Interviewer: The target is an XRE family transcriptional regulator from Bacillota, with this sequence: MSGVRNEKMYQLRLKMGLSQRQVAEAVGISQSSYAMIEGGHRHPRKEVEKKLADFFGVTVDELFFGRDNHGSRLEEGEPEGGGGGARGSPGD

The starting binder is a nanobody: QLQLVESGGGLVQAGGSLRLSCTASGSYTTIGWFRQGPGKEREFVAYINLGSGTTYYADSVKGRFTISRDNAKNTLYLQMNSLKSEDTAVYYCAARLSVSPRVQVWGKGTRVTVSS

This is the structural model for those sequences.
Amino acid sequence: MSGVRNEKMYQLRLKMGLSQRQVAEAVGISQSSYAMIEGGHRHPRKEVEKKLADFFGVTVDELFFGRDNHGSRLEEGEPEGGGGGARGSPGD
Amino acid sequence: QLQLVESGGGLVQAGGSLRLSCTASGSYTTIGWFRQGPGKEREFVAYINLGSGTTYYADSVKGRFTISRDNAKNTLYLQMNSLKSEDTAVYYCAARLSVSPRVQVWGKGTRVTVSS
């Protein structure tokens, strides 16, 4: 069963230039758990929801529940600055 | 319209220390430091969520770098101790606006060179 990638979270991570491993380490979960959450395959518990929203500097609603998460105006594209998404390696 | 102004970069010998400053006008949910070394992609260094007060550090700098903020001056600091040659980079202050659409804003950067 394919999930729908959390596009808001994905773009926030890319614009900060972070790998999935770096985000996972910052919030205290495994890289595989973060990958499942970002990929839309798993919904995190409330504590992890809050940590991810806190880390990205947005609200839980913006990150997981707002209609703005689906390609909205919340994060305008910057050239390459936060867009190091090619570094989302499968490591760990 | 919004300004992040870094200062404090320079040339320092390995093992030395520097303190970077970022003067930030505006209202933000997070603020912190990223860096880009020669031939490398930008990477996360440290930052603070201003609502929760929680700080975050890259593993490569934990124990050596300390992020802090002077609320009265709207100034963010990065104290860098025990510097290594691999810390050589342009260091950028970056912040996320507190109002929609919560754009990430970046400073122009300050260069740190660590010589052996």

Where do they meet?

Designer: All structures and outcomes here are computed, not measured. Numbering runs sequentially along each chain, without an antibody scheme. The site is mostly helical, with a hydrophobic patch around target Met16, Leu18 and Phe55, acidic side chains at Asp54 and Glu62, and accessible backbone around loop residue Gly57.

Binder Phe34, Phe44, Tyr47 and Tyr56 cover the patch, while binder Asn49, Ser52 and Tyr56 hydrogen-bond to target Asp54. Thr29 in the binder's CDR1 loop bonds to the backbone of target Gly57. In CDR3, Arg96 bonds to the backbone of target Phe56, and Arg102 forms a salt bridge with target Glu62.

Interviewer: Each variant is compared with the incumbent, the best design so far. What does the binder substitution Gln104Asn do?

Designer: It is expected to hurt. In CDR3, Gln104 has no steady contact, and the shorter asparagine hydrogen-bonds to the backbone of target Lys15. But the binder shifts, and its Arg96 leaves target Phe56 and Gly57 to sit near the positive Lys8, which may outweigh the new bond.

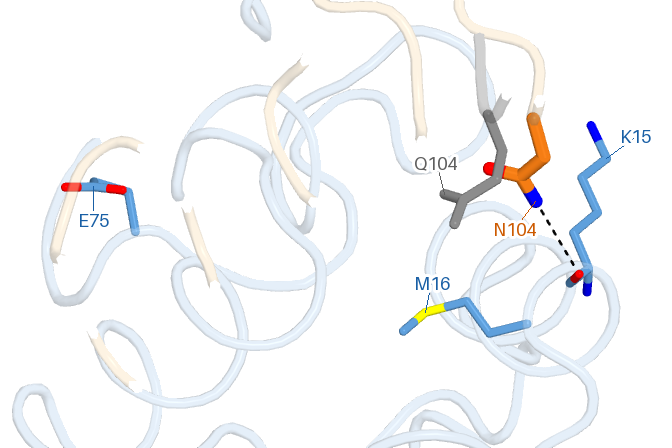
Gln104Asn near target Lys15 and Met16, with the old side chain gray, the new one orange and target residues blue. These views use one predicted model apiece and draw its polar contacts as dashes; a bond that most other predictions lack is treated as absent in the text.

Interviewer: What about Asn49Ser with Arg102Ser?

Designer: That variant is expected to be a weaker binder. Ser49 keeps asparagine's bonds to target Asp54. Ser102 gives up target Val58 and the Glu62 salt bridge for a hydrogen bond to Lys8, and the pose moves. The lost bridge is a plausible cause, though neither substitution is isolated.

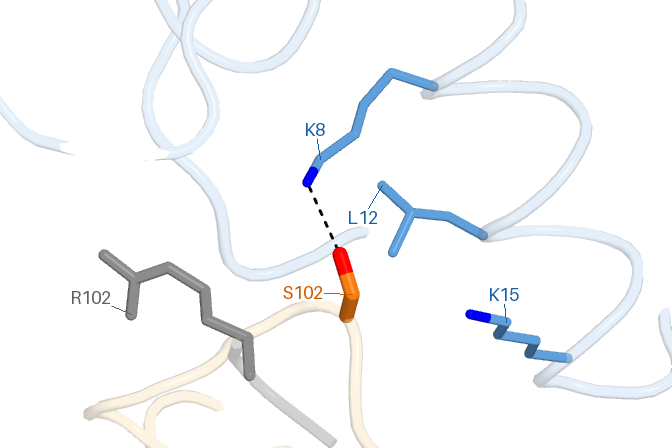
Arg102Ser near target Lys8, Leu12 and Lys15, with the old binder laid onto the new pose.

Interviewer: And Tyr47Phe, just before CDR2?

Designer: It is computed to be neutral, so Tyr47 stays. Either ring rests against target Met16 and Phe55, suggesting that the hydroxyl adds little.

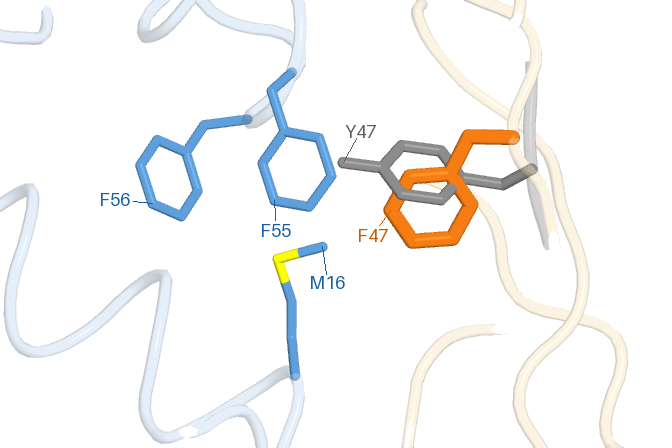
Tyr47Phe beside target Met16, Phe55 and Phe56.

Interviewer: How do Pro101Asp and Arg102Tyr fare together?

Designer: They are expected to make little difference, and neither is kept. Unlike proline, Asp101 engages the target, forming a salt bridge with Lys8, though close to the negative Glu62. Tyr102 leaves target Val58 and Glu62 for Gln11. As the pose shifts, binder Thr29 and Arg96 lose target Gly57, so gains and losses may cancel.

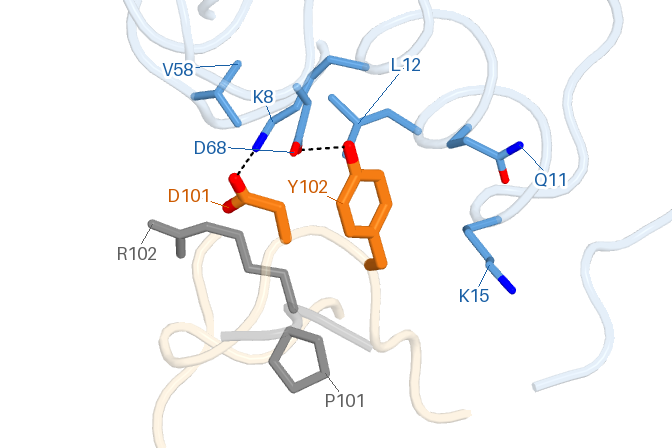
Pro101Asp and Arg102Tyr near target Lys8, Gln11 and Val58, with the old binder laid onto the new pose.

Interviewer: Suppose Arg102Tyr comes with Thr29Val and Val103Glu.

Designer: Predicted binding is about unchanged, and the starting design remains the incumbent. Val29 touches target Gly57 without threonine's hydrogen bond. In a shifted pose, Tyr102 lies against target Leu12 and Lys15 instead of Val58 and Glu62, while Glu103, like valine, finds no steady partner. The contacts do not clearly explain the even result.

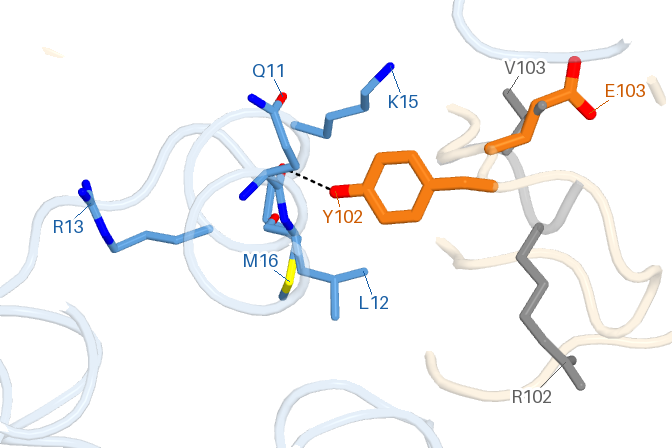
Arg102Tyr and Val103Glu near target Leu12, Lys15 and Met16, with the old binder laid onto the new pose.

Interviewer: What happens with Tyr47Val?

Designer: This variant is expected to be a stronger binder and becomes the incumbent. Valine keeps target Phe55 but loses Met16, and binder Asp59 gains contact with target Glu25. Since removing only the hydroxyl changes little, a smaller hydrophobic side chain may let the binder settle better than either ring does.

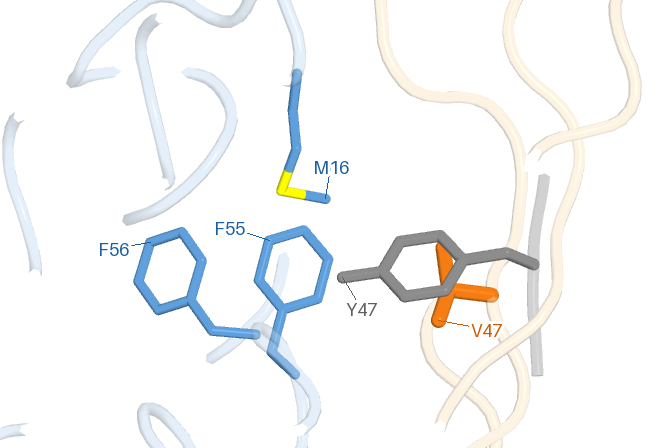
Tyr47Val beside target Met16, Phe55 and Phe56.

Interviewer: On that background, what about Tyr56His, Arg96Leu and Ser100Asn?

Designer: Together they are computed to be strongly unfavorable. No reliable pose emerges, so the new contacts are unknown. In the incumbent, Tyr56 meets target Ala26, Asp54 and Phe55, Arg96 bonds to target backbone, and Ser100 has no steady partner. Disturbing two anchors at once may be too much.

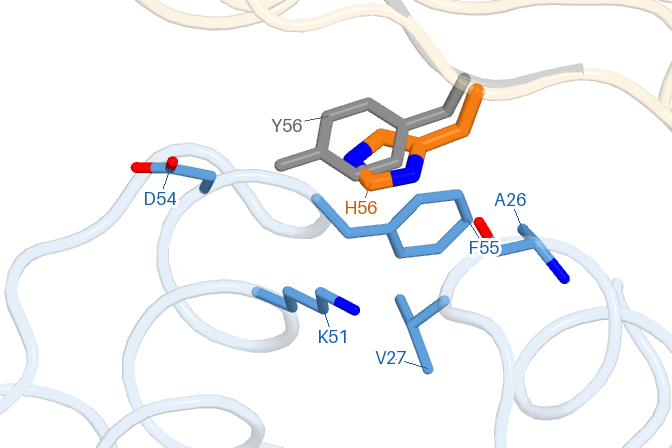
Tyr56His with target Ala26, Asp54 and Phe55.

Interviewer: And Ser52Gly alone, in CDR2?

Designer: It is expected to hurt badly, and the binder cannot be placed with confidence. Glycine lacks the hydroxyl that bonds to target Asp54 and also makes a loop more flexible. Either effect could contribute.

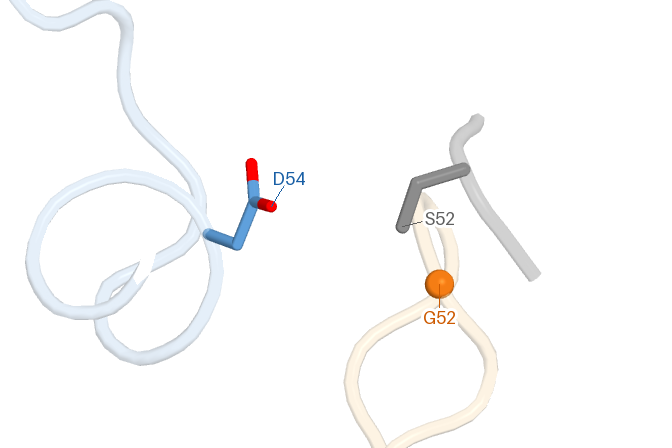
Ser52Gly beside target Asp54.

Interviewer: How about Thr29Ala with Arg96Lys?

Designer: The pair is computed to be unfavorable. Both residues still touch target Gly57, but Ala29 loses the hydrogen bond to its backbone, and Lys96 loses the one to the backbone of target Phe56. Keeping contact and charge apparently does not replace those bonds, although the two effects cannot be separated.

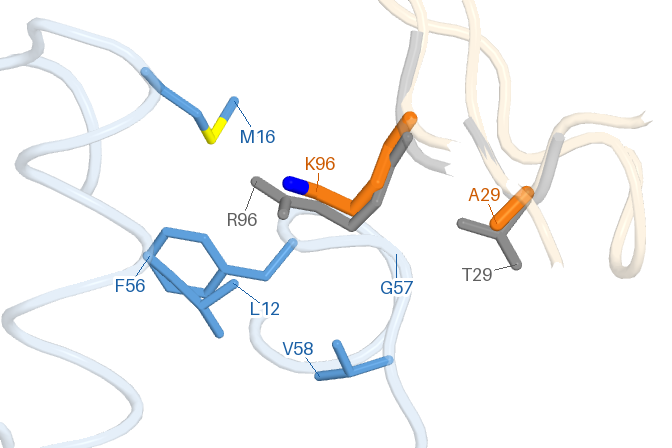
Thr29Ala and Arg96Lys near target Phe56, Gly57 and Val58.

Interviewer: What does Asn49Arg do?

Designer: The variant is expected to be a much weaker binder. In CDR2, Asn49 bonds to both the backbone and side chain of target Asp54. Arginine offers an opposite charge, yet yields no trustworthy pose, perhaps because it is too long for this space.

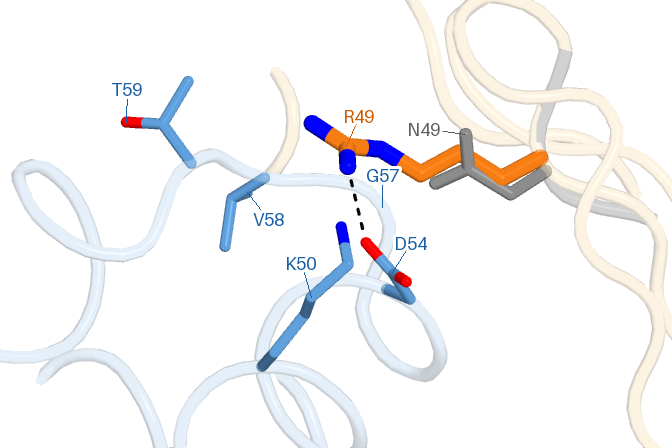
Asn49Arg with target Lys50, Asp54 and Gly57.

Interviewer: And Val103Glu with Gln104Met?

Designer: They are expected to help, and both join the incumbent. Where valine has no steady contact, Glu103 forms a salt bridge with target Lys15. Gln104 only grazes target Met16, whereas methionine settles against it. Charge pairing and hydrophobic packing both suit this helix, so either or both may be responsible.

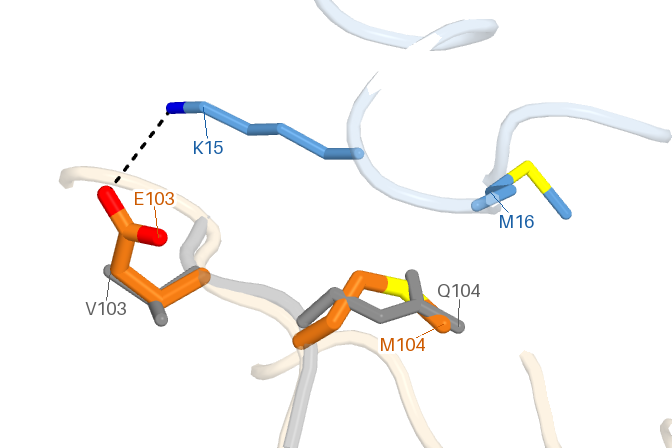
Val103Glu and Gln104Met beside target Lys15 and Met16.

Interviewer: What comes of Thr30Leu, Tyr56Phe and Arg102Tyr?

Designer: The combination is computed to be favorable, and all three are carried forward. Binder position 30 trades target Gly57 for Phe55, a natural partner for leucine. Binder Phe56 lies against target Lys51, Asp54 and Phe55. It and binder Asn49 lose their hydrogen bonds to the Asp54 side chain, but binder Thr54 supplies one. Tyr102 keeps target Val58 and replaces the Glu62 salt bridge with a hydrogen bond. Better hydrophobic coverage may explain the gain, but no single substitution can take the credit.

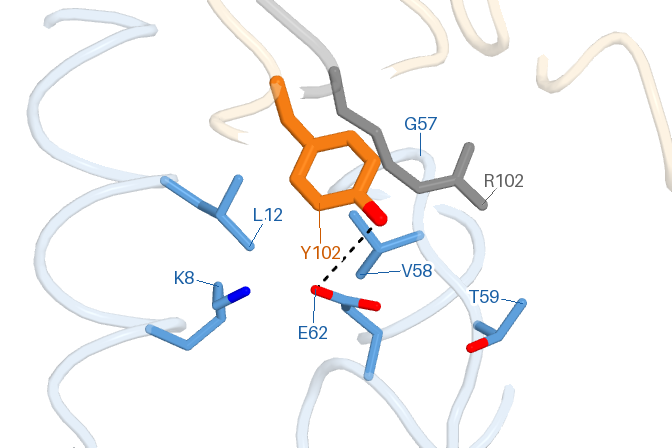
Arg102Tyr near target Val58 and Glu62.

Interviewer: From there, what about Leu30Lys?

Designer: It is expected to hurt greatly. Lysine reaches beyond target Phe55 to Met16, Phe56 and Gly57, but that puts a charge in nonpolar surroundings, probably at a high cost in lost hydration. Binder Ser52 also loses its bond to target Asp54, and binder Arg96 loses one that the incumbent makes to the backbone of target Leu12.

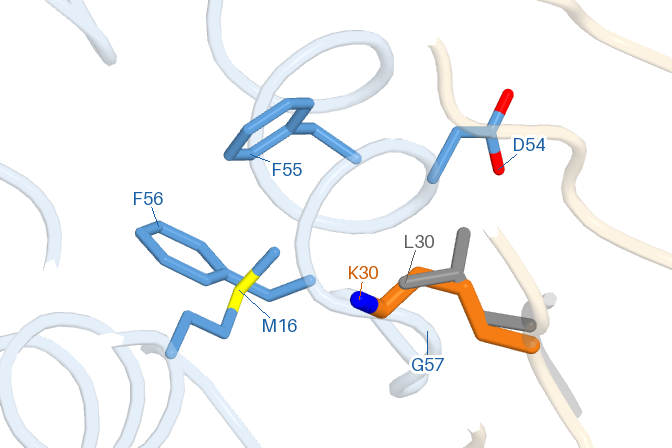
Leu30Lys among target Met16, Phe55, Phe56 and Gly57.

Interviewer: And Thr29Val by itself?

Designer: That is computed to be unfavorable. Valine has a similar shape and still touches target Gly57, but cannot hydrogen-bond to its backbone, which suggests the hydroxyl matters in this pose. Binder Arg96 and Tyr102 also lose contact with target Met16 and Val58, respectively.

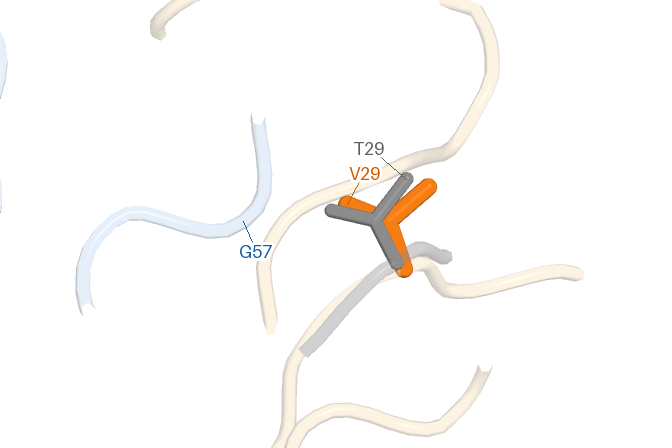
Thr29Val beside target Gly57.

Interviewer: What if Phe56Tyr and Tyr102Arg are combined with Arg96Leu?

Designer: A much weaker binder is expected. The two reversions restore the hydrogen bond to target Asp54 and the salt bridge with Glu62. Leu96 still touches target Leu12 and Gly57, but cannot make arginine's bonds to the backbone of target Leu12 and Phe56. That loss may matter most, though the reversions could share the blame.

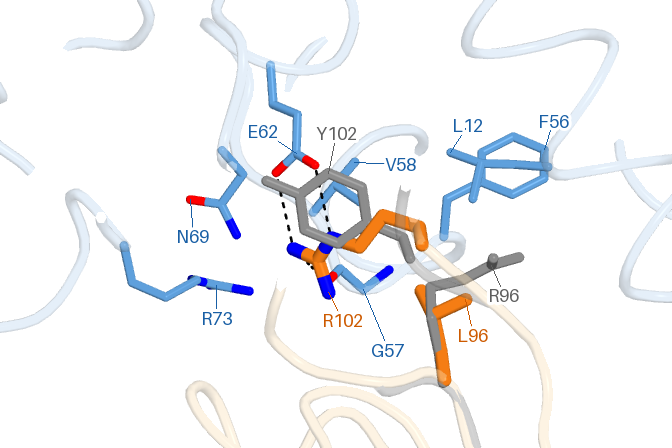
Tyr102Arg and Arg96Leu near target Leu12, Gly57 and Glu62, with the old binder laid onto the new pose.

Interviewer: How does Asn49Asp compare?

Designer: It is expected to hurt. Aspartate stays against target Asp54 but lacks the amide that donates a hydrogen bond to its backbone. It also brings two negative charges together, so repulsion probably adds to the cost.

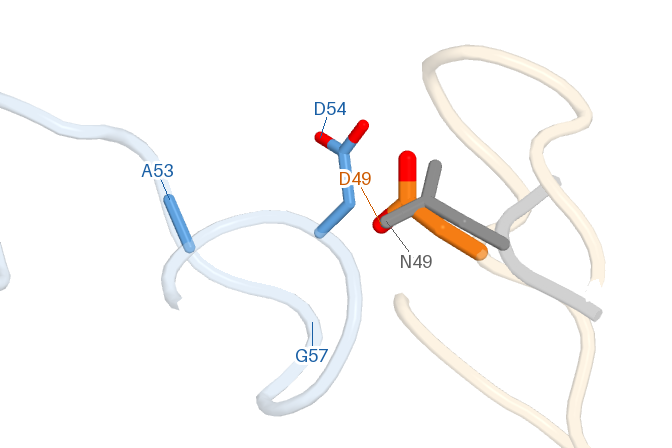
Asn49Asp near target Ala53, Asp54 and Gly57.

Interviewer: And Met104Leu?

Designer: This substitution is computed to be unfavorable. Methionine spans target Lys15 and Met16, while leucine reaches only Met16. Both are hydrophobic, so the longer, unbranched chain seems the better fit.

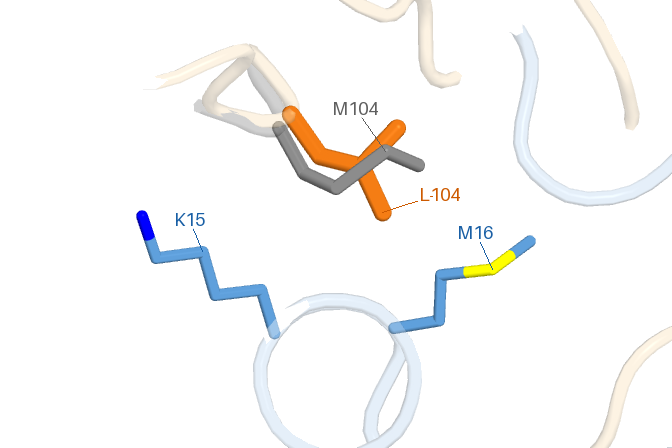
Met104Leu beside target Lys15 and Met16.

Interviewer: What about Leu30His, Arg96Asp and Tyr102Arg?

Designer: That variant is expected to be a far weaker binder. His30 widens its contacts and bonds to the backbone of target Phe55. Asp96 abandons arginine's backbone bonds for a salt bridge with target Lys15, while Arg102 leaves Val58 and Glu62 to sit near that same positive lysine. Binder Phe34 and Val47 lose target Leu18 and Phe55, respectively. The new polar contacts apparently cannot offset such broad disruption.

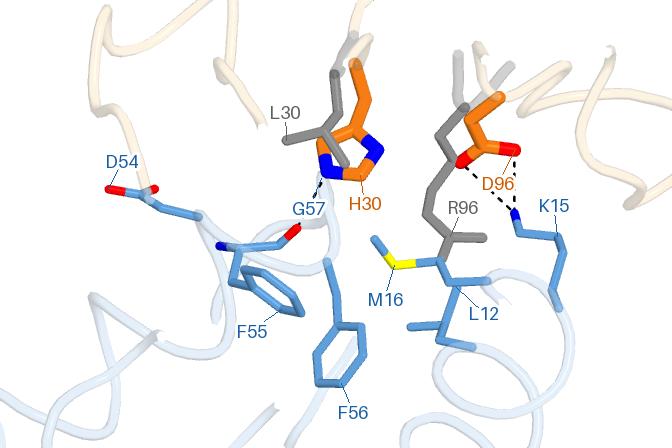
Leu30His and Arg96Asp near target Lys15, Met16 and Phe55.

Interviewer: And Asn49His, Arg96Phe and Met104Glu?

Designer: They are computed to be highly unfavorable. His49 and Phe96 still touch the target but make none of the backbone hydrogen bonds of the residues they replace. Glu104 keeps target Lys15 but loses Met16, and binder Tyr102 lets go of target Glu62. Any of these losses could contribute.

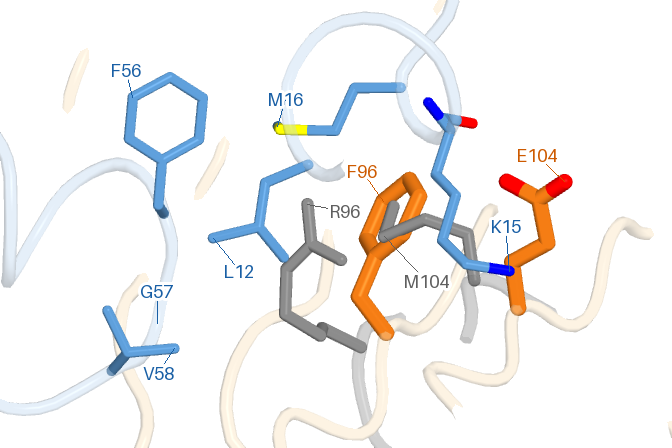
Arg96Phe and Met104Glu near target Leu12, Lys15 and Met16.

Interviewer: Which design is best overall?

Designer: The one carrying Thr30Leu, Tyr47Val, Tyr56Phe, Arg102Tyr, Val103Glu and Gln104Met. It is expected to be a much stronger binder than the start, and its interface is confidently predicted. Its sequence is: QLQLVESGGGLVQAGGSLRLSCTASGSYTLIGWFRQGPGKEREFVAVINLGSGTTFYADSVKGRFTISRDNAKNTLYLQMNSLKSEDTAVYYCAARLSVSPYEMVWGKGTRVTVSS

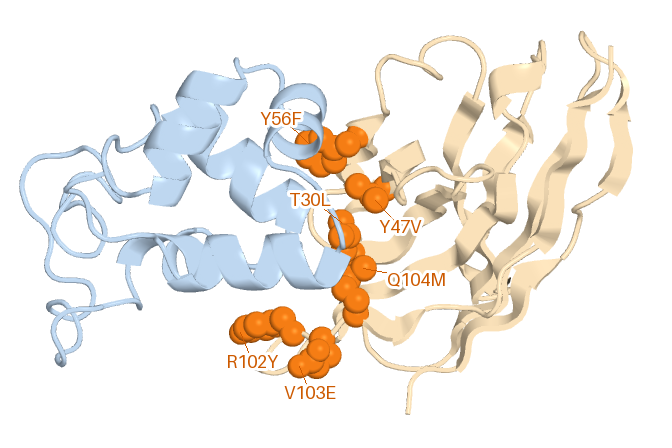
The whole final complex, with the target pale blue, the binder pale orange and side chains that differ from the start as orange spheres.

Interviewer: So what does this target want from a binder?

Designer: The predictions favor well-fitted hydrophobic side chains over target Met16, Leu18 and Phe55. On the binder, that means leucine at 30, phenylalanine at 34, 44 and 56, a small valine at 47 and a long methionine at 104.

Around that patch, they favor hydrogen-bond donors: binder Asn49, Ser52 and Thr54 for target Asp54, Thr29 for the backbone of target Gly57, and Arg96 for the backbone of target Leu12 and Phe56. Every variant replacing Arg96 fares worse, though each carries other substitutions. Binder Glu103 pairs with target Lys15 and Tyr102 with target Glu62, but these, like binder Phe56, are supported only in combination.

The predictions argue against lysine at binder position 30, an acid or a bulky side chain at 49, and removing the hydroxyl at 29 or 52. They also caution against accepting a new salt bridge at the expense of hydrogen bonds to the target's backbone.